# Editing an antibody against a cupin domain

The surface this antibody Fv covers on its target, a Cupin type-2 domain-containing protein from Bacillota, spans several strands, a loop rich in proline and histidine, and a hydrophobic patch near the C-terminus.

Target: METFQLADKMVFSDKSLTKKIIYSDNSILVFVLNFKPGQVLPPHTHPGMVTIVQILQGTAIFTVDGKDTQLTSGQGLICQEKEMLSLQNSGDEDLSLYVTLSPGPENKIFAEEI

Starting antibody: VH: QVQLQQSGAELVRPGTSVKISCKASGYKFTGFAMGWVKQRPGHGLEWIGDILIMFNQANYNEKFKGKATLTADTSSSTAYMQLSSLTSEDSAVYFCATSDGTLRYWGQGTTLTVSS VL: DIQMTQSSSSFSVSLGDRTTITCKASEDISNFLAWFQQKPGNAPRLLISGGTTLQTGVPSRFSGSGSGKDYTLSITSLQTEDVATYYCQQSRKLPYTFGGGTKLEIK

Structure prediction before any mutation:
């Protein structure tokens, strides 16, 4: 059994978004993404994986296949492997996301902290 | 101190290809996209595209699809832009820059001259 | 594509004066706006991100303001080293786009 504290994973940088790993194996990857106001993750896909995102704090604009959706704390979304996903911290507050990908990525770069 | 070191100036003939490198240091290479920008003398700045390093996926300005190919090598912390089928219109200074949407830290630029 | 318009291609201003440079987007960009300074022979330098956020190492005489489609870079107490071309960039939608630039000169 392993335990974790979300507060330890909510680390922010002026240089870039951050990614703090909670758990990683072949079946699943779980991490926290952190964005200061105005930081962006540009459009991309997660081939072979389903992505589940929950907002822990703040407000985000998610764009999935060109369609914008604004979400805030307590809300989430599910993104299929071929859907083009981007997100932006559109608010004045820090944004933290709880992210789960399954299965775990073949590319081990995804499992590295940022 | 974030640093981006680009490869040197290139003088090439029309119809050929060139590959410009951008070596990164001073930050986690996978923490940014790498953007590429074209600037011709007397012209403004044009966004060519970016490569999201941690996803190995590129986005292109439609104007540069088929012209530019963006890749990255995480083991050497180096991003690359290949320009193909070169013409005189491709003569410009090309910059790499770290990107989280905002182009934050810039390389020194690589001058490309395409001459018949 | 989102068009970014900088209405003035050049300004002449006196040392010590306050000046402003404007940038207009063709649609709402929700403060996904950056300002750059570029001197001849150099790469652009980021001054302001997110419409208003001053970057580390940039003098406090620079500031950004605006919202929606309309954004402004202000320089108070103009110095000789501020002679440069200034660009805005939107990061709201791909492709990212730049304004045409505004050249600032001392007069």
């Amino acid at each position: 059994m392993e335990t974790f504290q979300l507060a330890d994973k909510m680390v922010f940088s002026d240089k870039s978004l951050t990614k703090k790993i909670i758990y990683s194996d072949n079946s699943i990857l779980v991490f926290v993404l952190n964005f200061k106001p105005g930081q962006v993750l540009p459009p991309h896909t997660h081939p072979g994986m389903v992505t589940i995102v929950q907002i822990l704090q703040g407000t985000a604009i998610f764009t999935v296949d060109g369609k914008d959706t604004q979400l805030t704390s307590g809300q989430g979304l599910i993104c299929q492997e071929k859907e083009m996903l981007s997100l932006q911290n559109s608010g004045d507050e820090d944004l933290s996301l709880y992210v789960t990908l399954s299965p775990g990525p073949e590319n081990k770069i995804f499992a590295e902290e940022i | 101190q974030v640093q981006l070191q680009q490869s040197g100036a290139e003088l090439v003939r029309p119809g050929t290809s060139v590959k410009i490198s951008c070596k990164a240091s001073g930050y986690k290479f996978t923490g940014f996209a790498m953007g590429w920008v074209k600037q011709r003398p007397g012209h403004g700045l044009e966004w060519i595209g970016d490569i999201l390093i941690m996803f190995n996926q590129a986005n292109y300005n439609e104007k540069f699809k088929g012209k530019a190919t963006l890749t990255a090598d995480t083991s050497s912390s180096t991003a690359y832009m290949q320009l193909s089928s070169l013409t005189s219109e491709d003569s410009a200074v090309y910059f790499c820059a770290t990107s989280d949407g905002t182009l934050r830290y810039w390389g020194q630029g690589t001058t490309l001259t395409v001459s018949s | 594509d989102i068009q970014m318009t900088q209405s003035s291609s050049s300004f002449s201003v006196s040392l010590g004066d306050r000046t402003t440079i404007t940038c207009k987007a063709s649609e709402d960009i929700s403060n996904f706006l950056a300002w750059f300074q570029q001197k001849p022979g150099n790469a652009p330098r980021l001054l302001i991100s997110g419409g208003t956020t001053l970057q580390t190492g940039v003098p406090s005489r620079f500031s950004g303001s605006g919202s929606g489609k309309d954004y402004t870079l202000s320089i108070t107490s103009l110095q000789t080293e501020d002679v440069a071309t200034y660009y805005c960039q939107q990061s709201r939608k791909l492709p990212y786009t730049f304004g045409g630039g505004t050249k600032l000169e001392i007069k």

Numbering runs sequentially along each chain and follows no antibody scheme. All structures and outcomes here are computed predictions about the interface, not measurements.

## Variant 1

Q: Is heavy-chain Gly101→Tyr predicted to bind less well than the starting design, our first running best?

A: Yes, weaker binding is predicted. This CDR-H3 glycine just grazes target Val40, and with tyrosine the antibody cannot be placed reliably. There may be no room for a large ring.

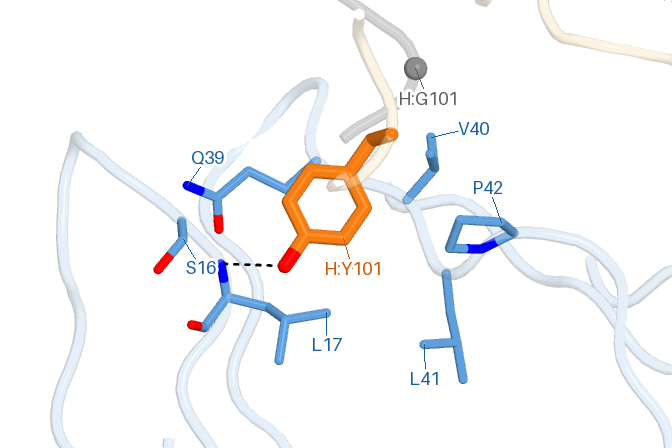
Heavy-chain Gly101→Tyr (old side chain gray, new orange), with target Ser16, Leu17 and Gln39 through Pro42 in blue. In every panel, a dashed line is a polar contact in that particular model; the discussion ignores those that don't recur across predictions.

## Variant 2

Q: Is it true that light-chain Lys93→Arg would leave predicted binding unaffected?

A: Yes, predicted binding is essentially unaffected. The CDR-L3 lysine has no stable partner, while arginine forms a salt bridge with target Asp68. Light-chain Arg92 already pairs with that aspartate, so a second charge may add little. Lysine stays.

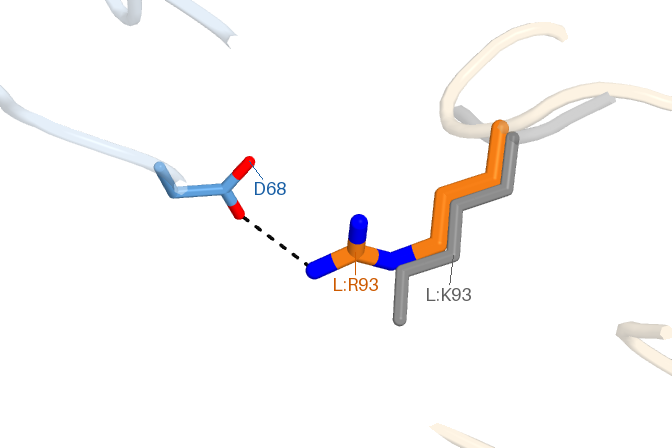
Light-chain Lys93→Arg beside target Asp68.

## Variant 3

Q: What would you expect from heavy-chain Leu52→Ile/Phe55→Tyr?

A: Roughly unchanged binding is expected. In CDR-H2, isoleucine keeps leucine's contact with target Pro42 but loses His44. Tyrosine, like phenylalanine, nestles against target Leu41, His44, His46 and Phe110, and adds a hydrogen bond to His44. Gain and loss may cancel, and neither edit is kept.

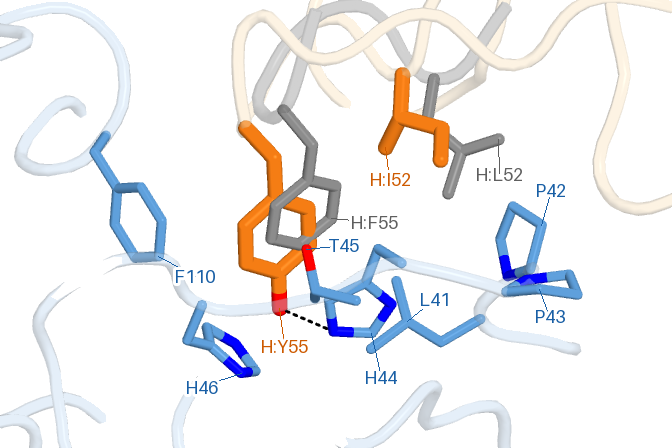
Heavy-chain Leu52→Ile/Phe55→Tyr with target Leu41 through His46 and Phe110.

## Variant 4

Q: Is light-chain Phe32→Ala predicted to bind less well than the running best?

A: Yes, weaker binding is predicted. The CDR-L1 ring lies across target Gly38, Val40, Gln88 and Ser90. Alanine, presumably too short to reach, holds none of these contacts.

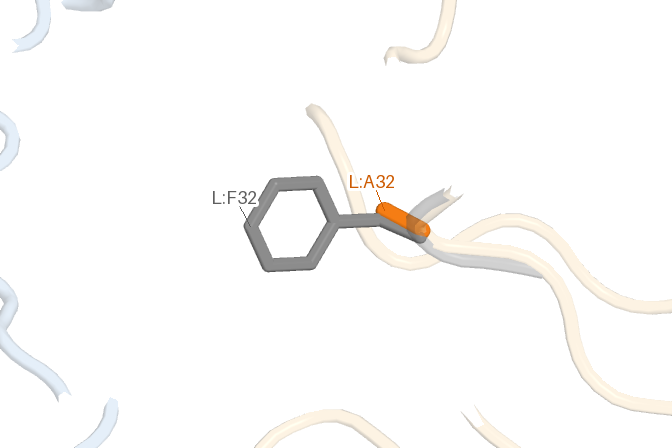
Light-chain Phe32→Ala, with the old binder laid onto the new pose and no target residue close enough to draw.

## Variant 5

Q: Is it true that heavy-chain Gly31→Met/Gln57→Asn would leave predicted binding unaffected?

A: No, predicted binding drops sharply. Gly31 in CDR-H1 brushes target Ser16 and Ile114, while Gln57 in CDR-H2 rests on target His44 and Thr45 and hydrogen-bonds to the latter. The variant has no dependable pose, and this result alone cannot say which edit is responsible.

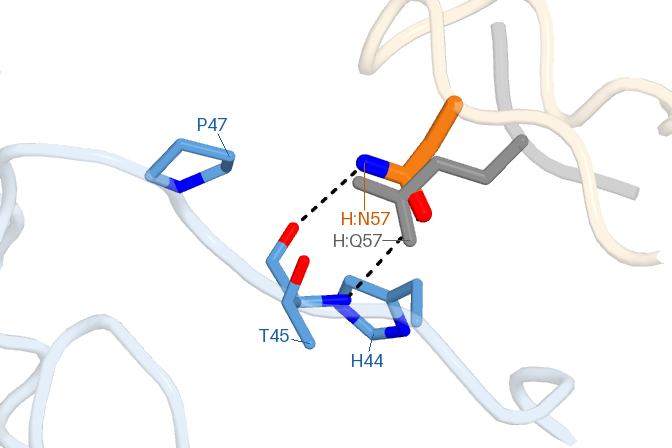
Heavy-chain Gln57→Asn with target His44, Thr45 and Pro47.

## Variant 6

Q: What would you expect if light-chain Arg92→Thr were applied?

A: Much weaker binding is predicted. This CDR-L3 arginine forms a salt bridge with target Asp68 and hydrogen-bonds to target Gln88 through both backbone and side chain. Threonine lacks its charge and reach, which may be why no convincing complex emerges.

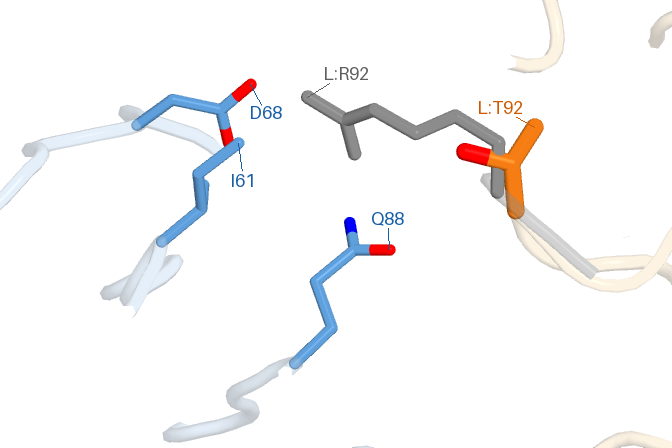
Light-chain Arg92→Thr with target Ile61, Asp68 and Gln88.

## Variant 7

Q: Is weaker binding predicted for heavy-chain Arg104→Tyr/light-chain Tyr96→Arg?

A: No, comparable binding is expected. Both positions only skim the target: heavy-chain 104 shifts from target Asp14, Lys15 and Gln39 to Gly38, and light-chain 96 from target Val40 and Pro42 to Pro43. CDR-H1 gains contacts with target Lys15 and Ile114, while heavy-chain Gln57 and light-chain Phe32 lose some packing. The pair is set aside.

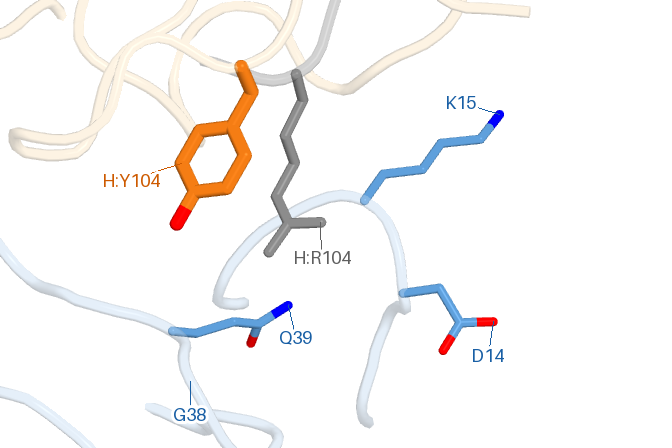
Heavy-chain Arg104→Tyr with target Asp14, Lys15, Gly38 and Gln39.

## Variant 8

Q: Is it true that light-chain Arg92→Tyr would leave predicted binding unaffected?

A: No, predicted binding drops, and the pose becomes uncertain. Tyrosine is large and can hydrogen-bond, but cannot replace arginine's salt bridge to target Asp68. As with threonine, the missing charge is a likely cause.

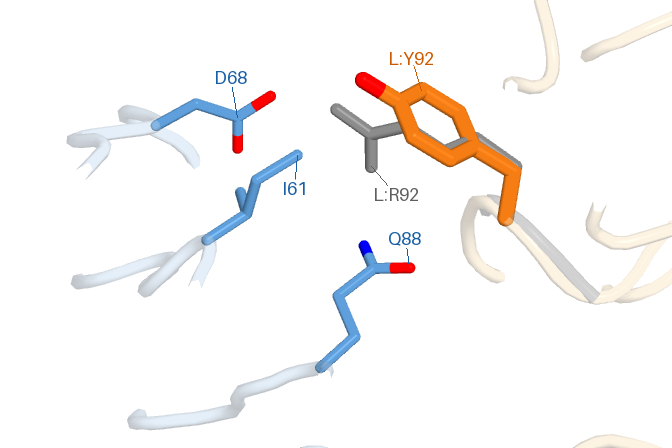
Light-chain Arg92→Tyr with target Ile61, Asp68 and Gln88.

## Variant 9

Q: What would you expect from heavy-chain Asp100→Glu?

A: Roughly unchanged binding is expected. The CDR-H3 aspartate makes a backbone-to-backbone hydrogen bond with target Val40, whereas glutamate only grazes target Lys15 and Gly38 through Val40. The charge is conserved, and the bond seems dispensable. Aspartate stays.

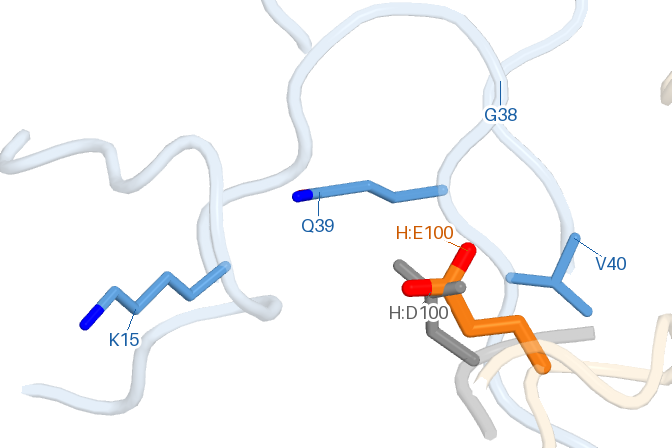
Heavy-chain Asp100→Glu with target Lys15, Gly38, Gln39 and Val40.

## Variant 10

Q: Is heavy-chain Tyr105→Trp/light-chain Tyr96→Lys predicted to bind less well than the running best?

A: Yes, far weaker binding is predicted, with no trustworthy pose. The heavy-chain tyrosine lightly touches target Lys15, and the light-chain one target Val40 and Pro42. Such faint contacts neither explain the loss nor single out an edit.

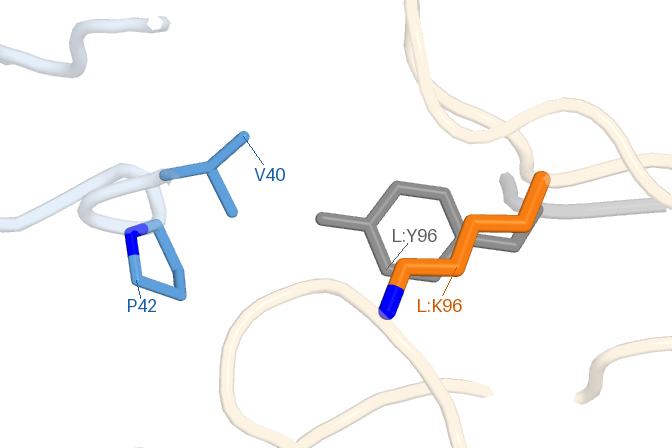
Light-chain Tyr96→Lys with target Val40 and Pro42.

## Variant 11

Q: Is it true that heavy-chain Lys28→Arg/Gly31→Ile would leave predicted binding unaffected?

A: No, predicted binding falls steeply. In CDR-H1, Lys28 skims target Glu112 through Ile114, and Gly31 skims target Ser16 and Ile114. The edited antibody finds no reliable placement. Bulk at heavy-chain 31 is a suspect shared with variant 5, though neither variant isolates it.

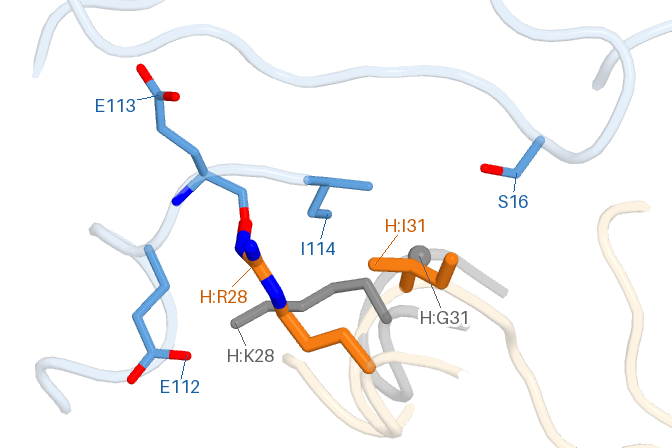
Heavy-chain Lys28→Arg/Gly31→Ile with target Ser16 and Glu112 through Ile114.

## Variant 12

Q: What would you expect if light-chain Tyr96→Phe were applied?

A: Much weaker binding is predicted. The tyrosine only brushes target Val40 and Pro42, yet removing its hydroxyl leaves the pose in doubt. The contacts do not explain this, especially as arginine is tolerated here in variant 7, alongside another edit.

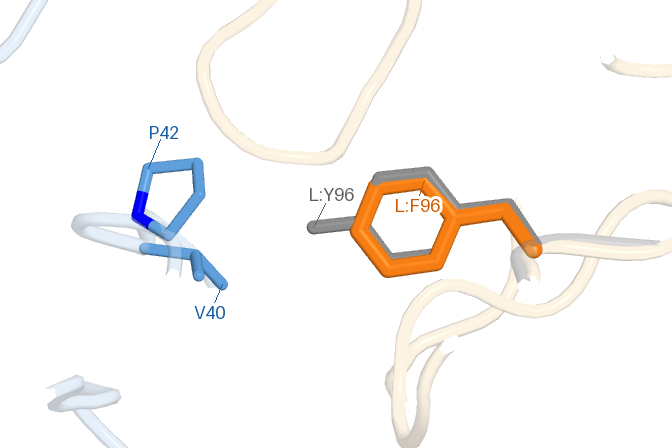
Light-chain Tyr96→Phe, laid onto the earlier design's pose, with target Val40 and Pro42.

## Variant 13

Q: Is weaker binding predicted for heavy-chain Leu52→Asn?

A: Yes, far weaker binding is predicted. Leucine presses against the rings of target Pro42 and His44, while asparagine yields no credible complex. Since isoleucine is tolerated in variant 3, this spot probably needs a hydrophobic side chain.

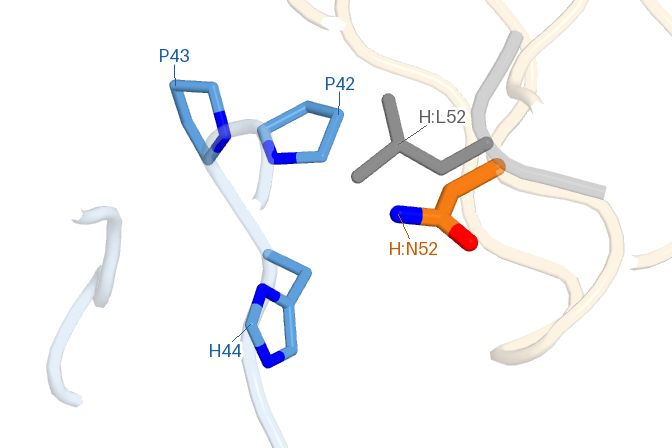
Heavy-chain Leu52→Asn with target Pro42, Pro43 and His44.

## Variant 14

Q: Is it true that light-chain Phe32→His would leave predicted binding unaffected?

A: Yes, predicted binding is essentially unaffected. Histidine trades phenylalanine's packing for a hydrogen bond to target Gln88, a possible compensation that alanine cannot offer. Elsewhere, CDR-H1 gains packing against target Ile114 and heavy-chain Gln57 loses its own packing. Phenylalanine stays.

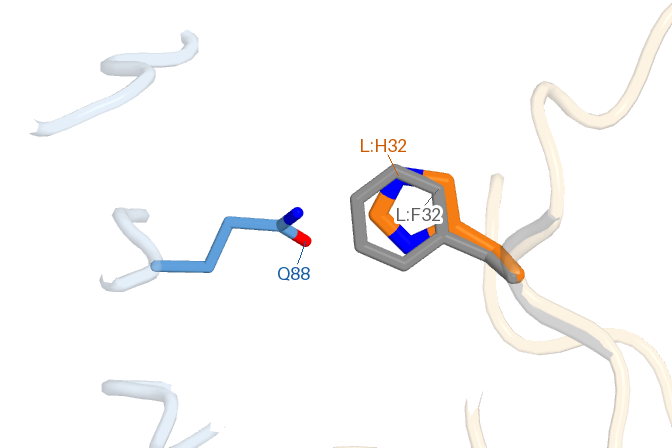
Light-chain Phe32→His beside target Gln88, with the old binder laid onto the new pose.

## Variant 15

Q: What would you expect from heavy-chain Asn56→Asp?

A: Stronger binding is predicted. The CDR-H2 asparagine has no lasting contact, but aspartate hydrogen-bonds to target Asn107. A carboxylate is a good acceptor, and the bond may outweigh some packing lost by heavy-chain Phe55 and light-chain Phe32. This becomes the running best.

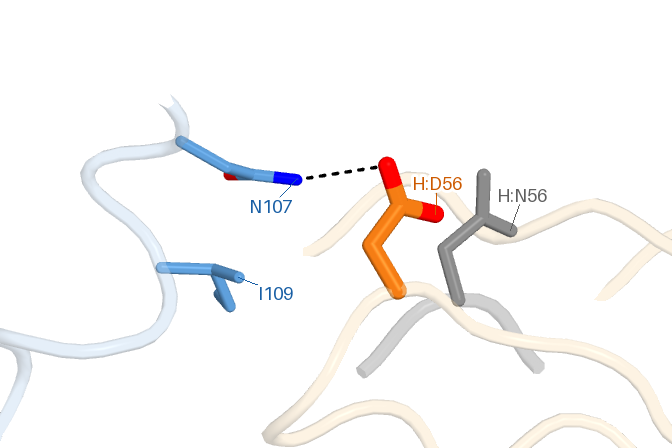
Heavy-chain Asn56→Asp with target Asn107 and Ile109.

## Variant 16

Q: Is heavy-chain Gln57→Asn predicted to bind less well than the running best?

A: No, much better binding is predicted, and the edit is carried forward. Asparagine keeps glutamine's packing against target His44 and Thr45, and its hydrogen bonds to Thr45's backbone and side chain. The shorter amide may draw CDR-H2 closer: heavy-chain Leu52 now reaches target Leu41, and heavy-chain Phe55 reaches target Phe31 and His46. This points to methionine as the trouble in variant 5, although that design also lacks heavy-chain Asp56.

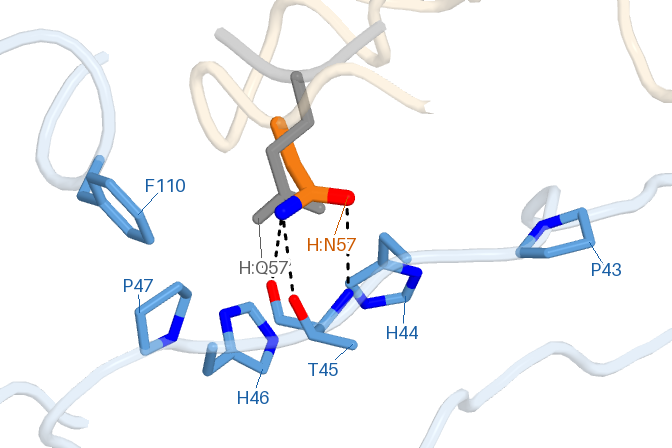
Heavy-chain Gln57→Asn with target Pro43 through Pro47 and Phe110.

## Variant 17

Q: Is it true that heavy-chain Gly31→Ala/light-chain Lys93→Arg would leave predicted binding unaffected?

A: No, predicted binding rises, and both edits join the running best. Alanine, like glycine, grazes target Ser16, Leu17 and Ile114. Arginine replaces an unengaged lysine and hydrogen-bonds to the backbone of target Gly66. That bond or a stiffer CDR-H1 could help, but neither edit is tested alone in this background.

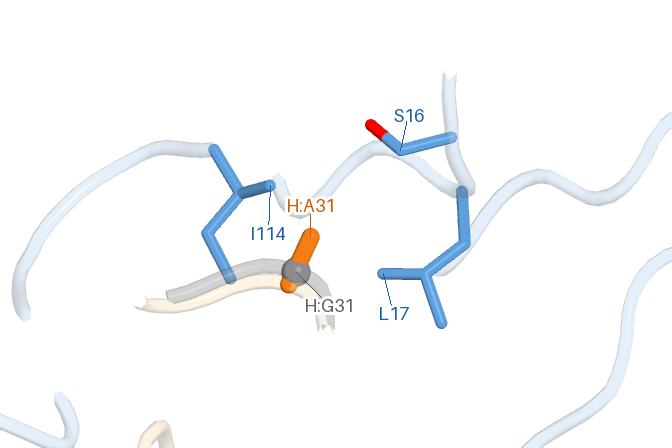
Heavy-chain Gly31→Ala with target Ser16, Leu17 and Ile114.

## Variant 18

Q: What would you expect from heavy-chain Ile53→Glu/light-chain Arg93→Lys?

A: Much weaker binding is predicted. Glutamate, like isoleucine, just touches target Ile109, but puts a charge beside that hydrophobic residue. Lysine gives up the bond to target Gly66. Heavy-chain Met54 gains contact with target Lys19, while some packing against target Phe31, Thr45 and Ile114 is lost. Either edit could contribute, and neither is kept.

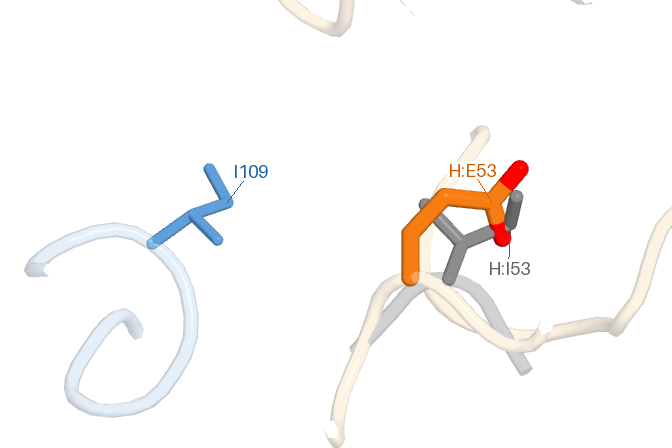
Heavy-chain Ile53→Glu beside target Ile109.

## What this target wants

The overall best is variant 17, predicted to bind far better than the start, with a confidently modelled interface. It carries heavy-chain Gly31→Ala/Asn56→Asp/Gln57→Asn and light-chain Lys93→Arg.

Final antibody: VH: QVQLQQSGAELVRPGTSVKISCKASGYKFTAFAMGWVKQRPGHGLEWIGDILIMFDNANYNEKFKGKATLTADTSSSTAYMQLSSLTSEDSAVYFCATSDGTLRYWGQGTTLTVSS VL: DIQMTQSSSSFSVSLGDRTTITCKASEDISNFLAWFQQKPGNAPRLLISGGTTLQTGVPSRFSGSGSGKDYTLSITSLQTEDVATYYCQQSRRLPYTFGGGTKLEIK

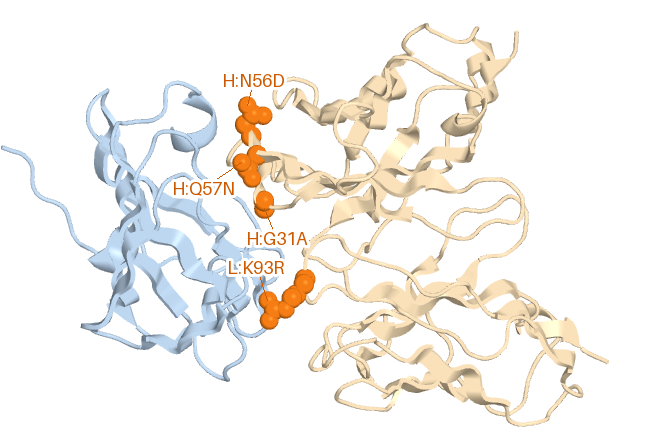
The final complex, with the target pale blue, the antibody pale orange and side chains that differ from the start as orange spheres.

The predictions favor a close fit between CDR-H2 and the target's proline and histidine loop. On the heavy chain, that means a hydrophobic residue at 52, aspartate at 56 facing target Asn107, and a short amide at 57 bonding to target Thr45. Heavy-chain 55 packs broadly as an aromatic ring, the only kind of side chain tried there.

On the light chain, they favor Arg92 opposite target Asp68, and a ring at 32 that can pack against or bond to target Gln88. Light-chain Arg93 is favored together with heavy-chain Ala31.

They argue against a polar residue at heavy-chain 52, a neutral one at light-chain 92, and bulk at heavy-chain 101 and probably 31. Charge at heavy-chain 53 is suspect, and light-chain Tyr96 is safest left alone, however slight its contacts look.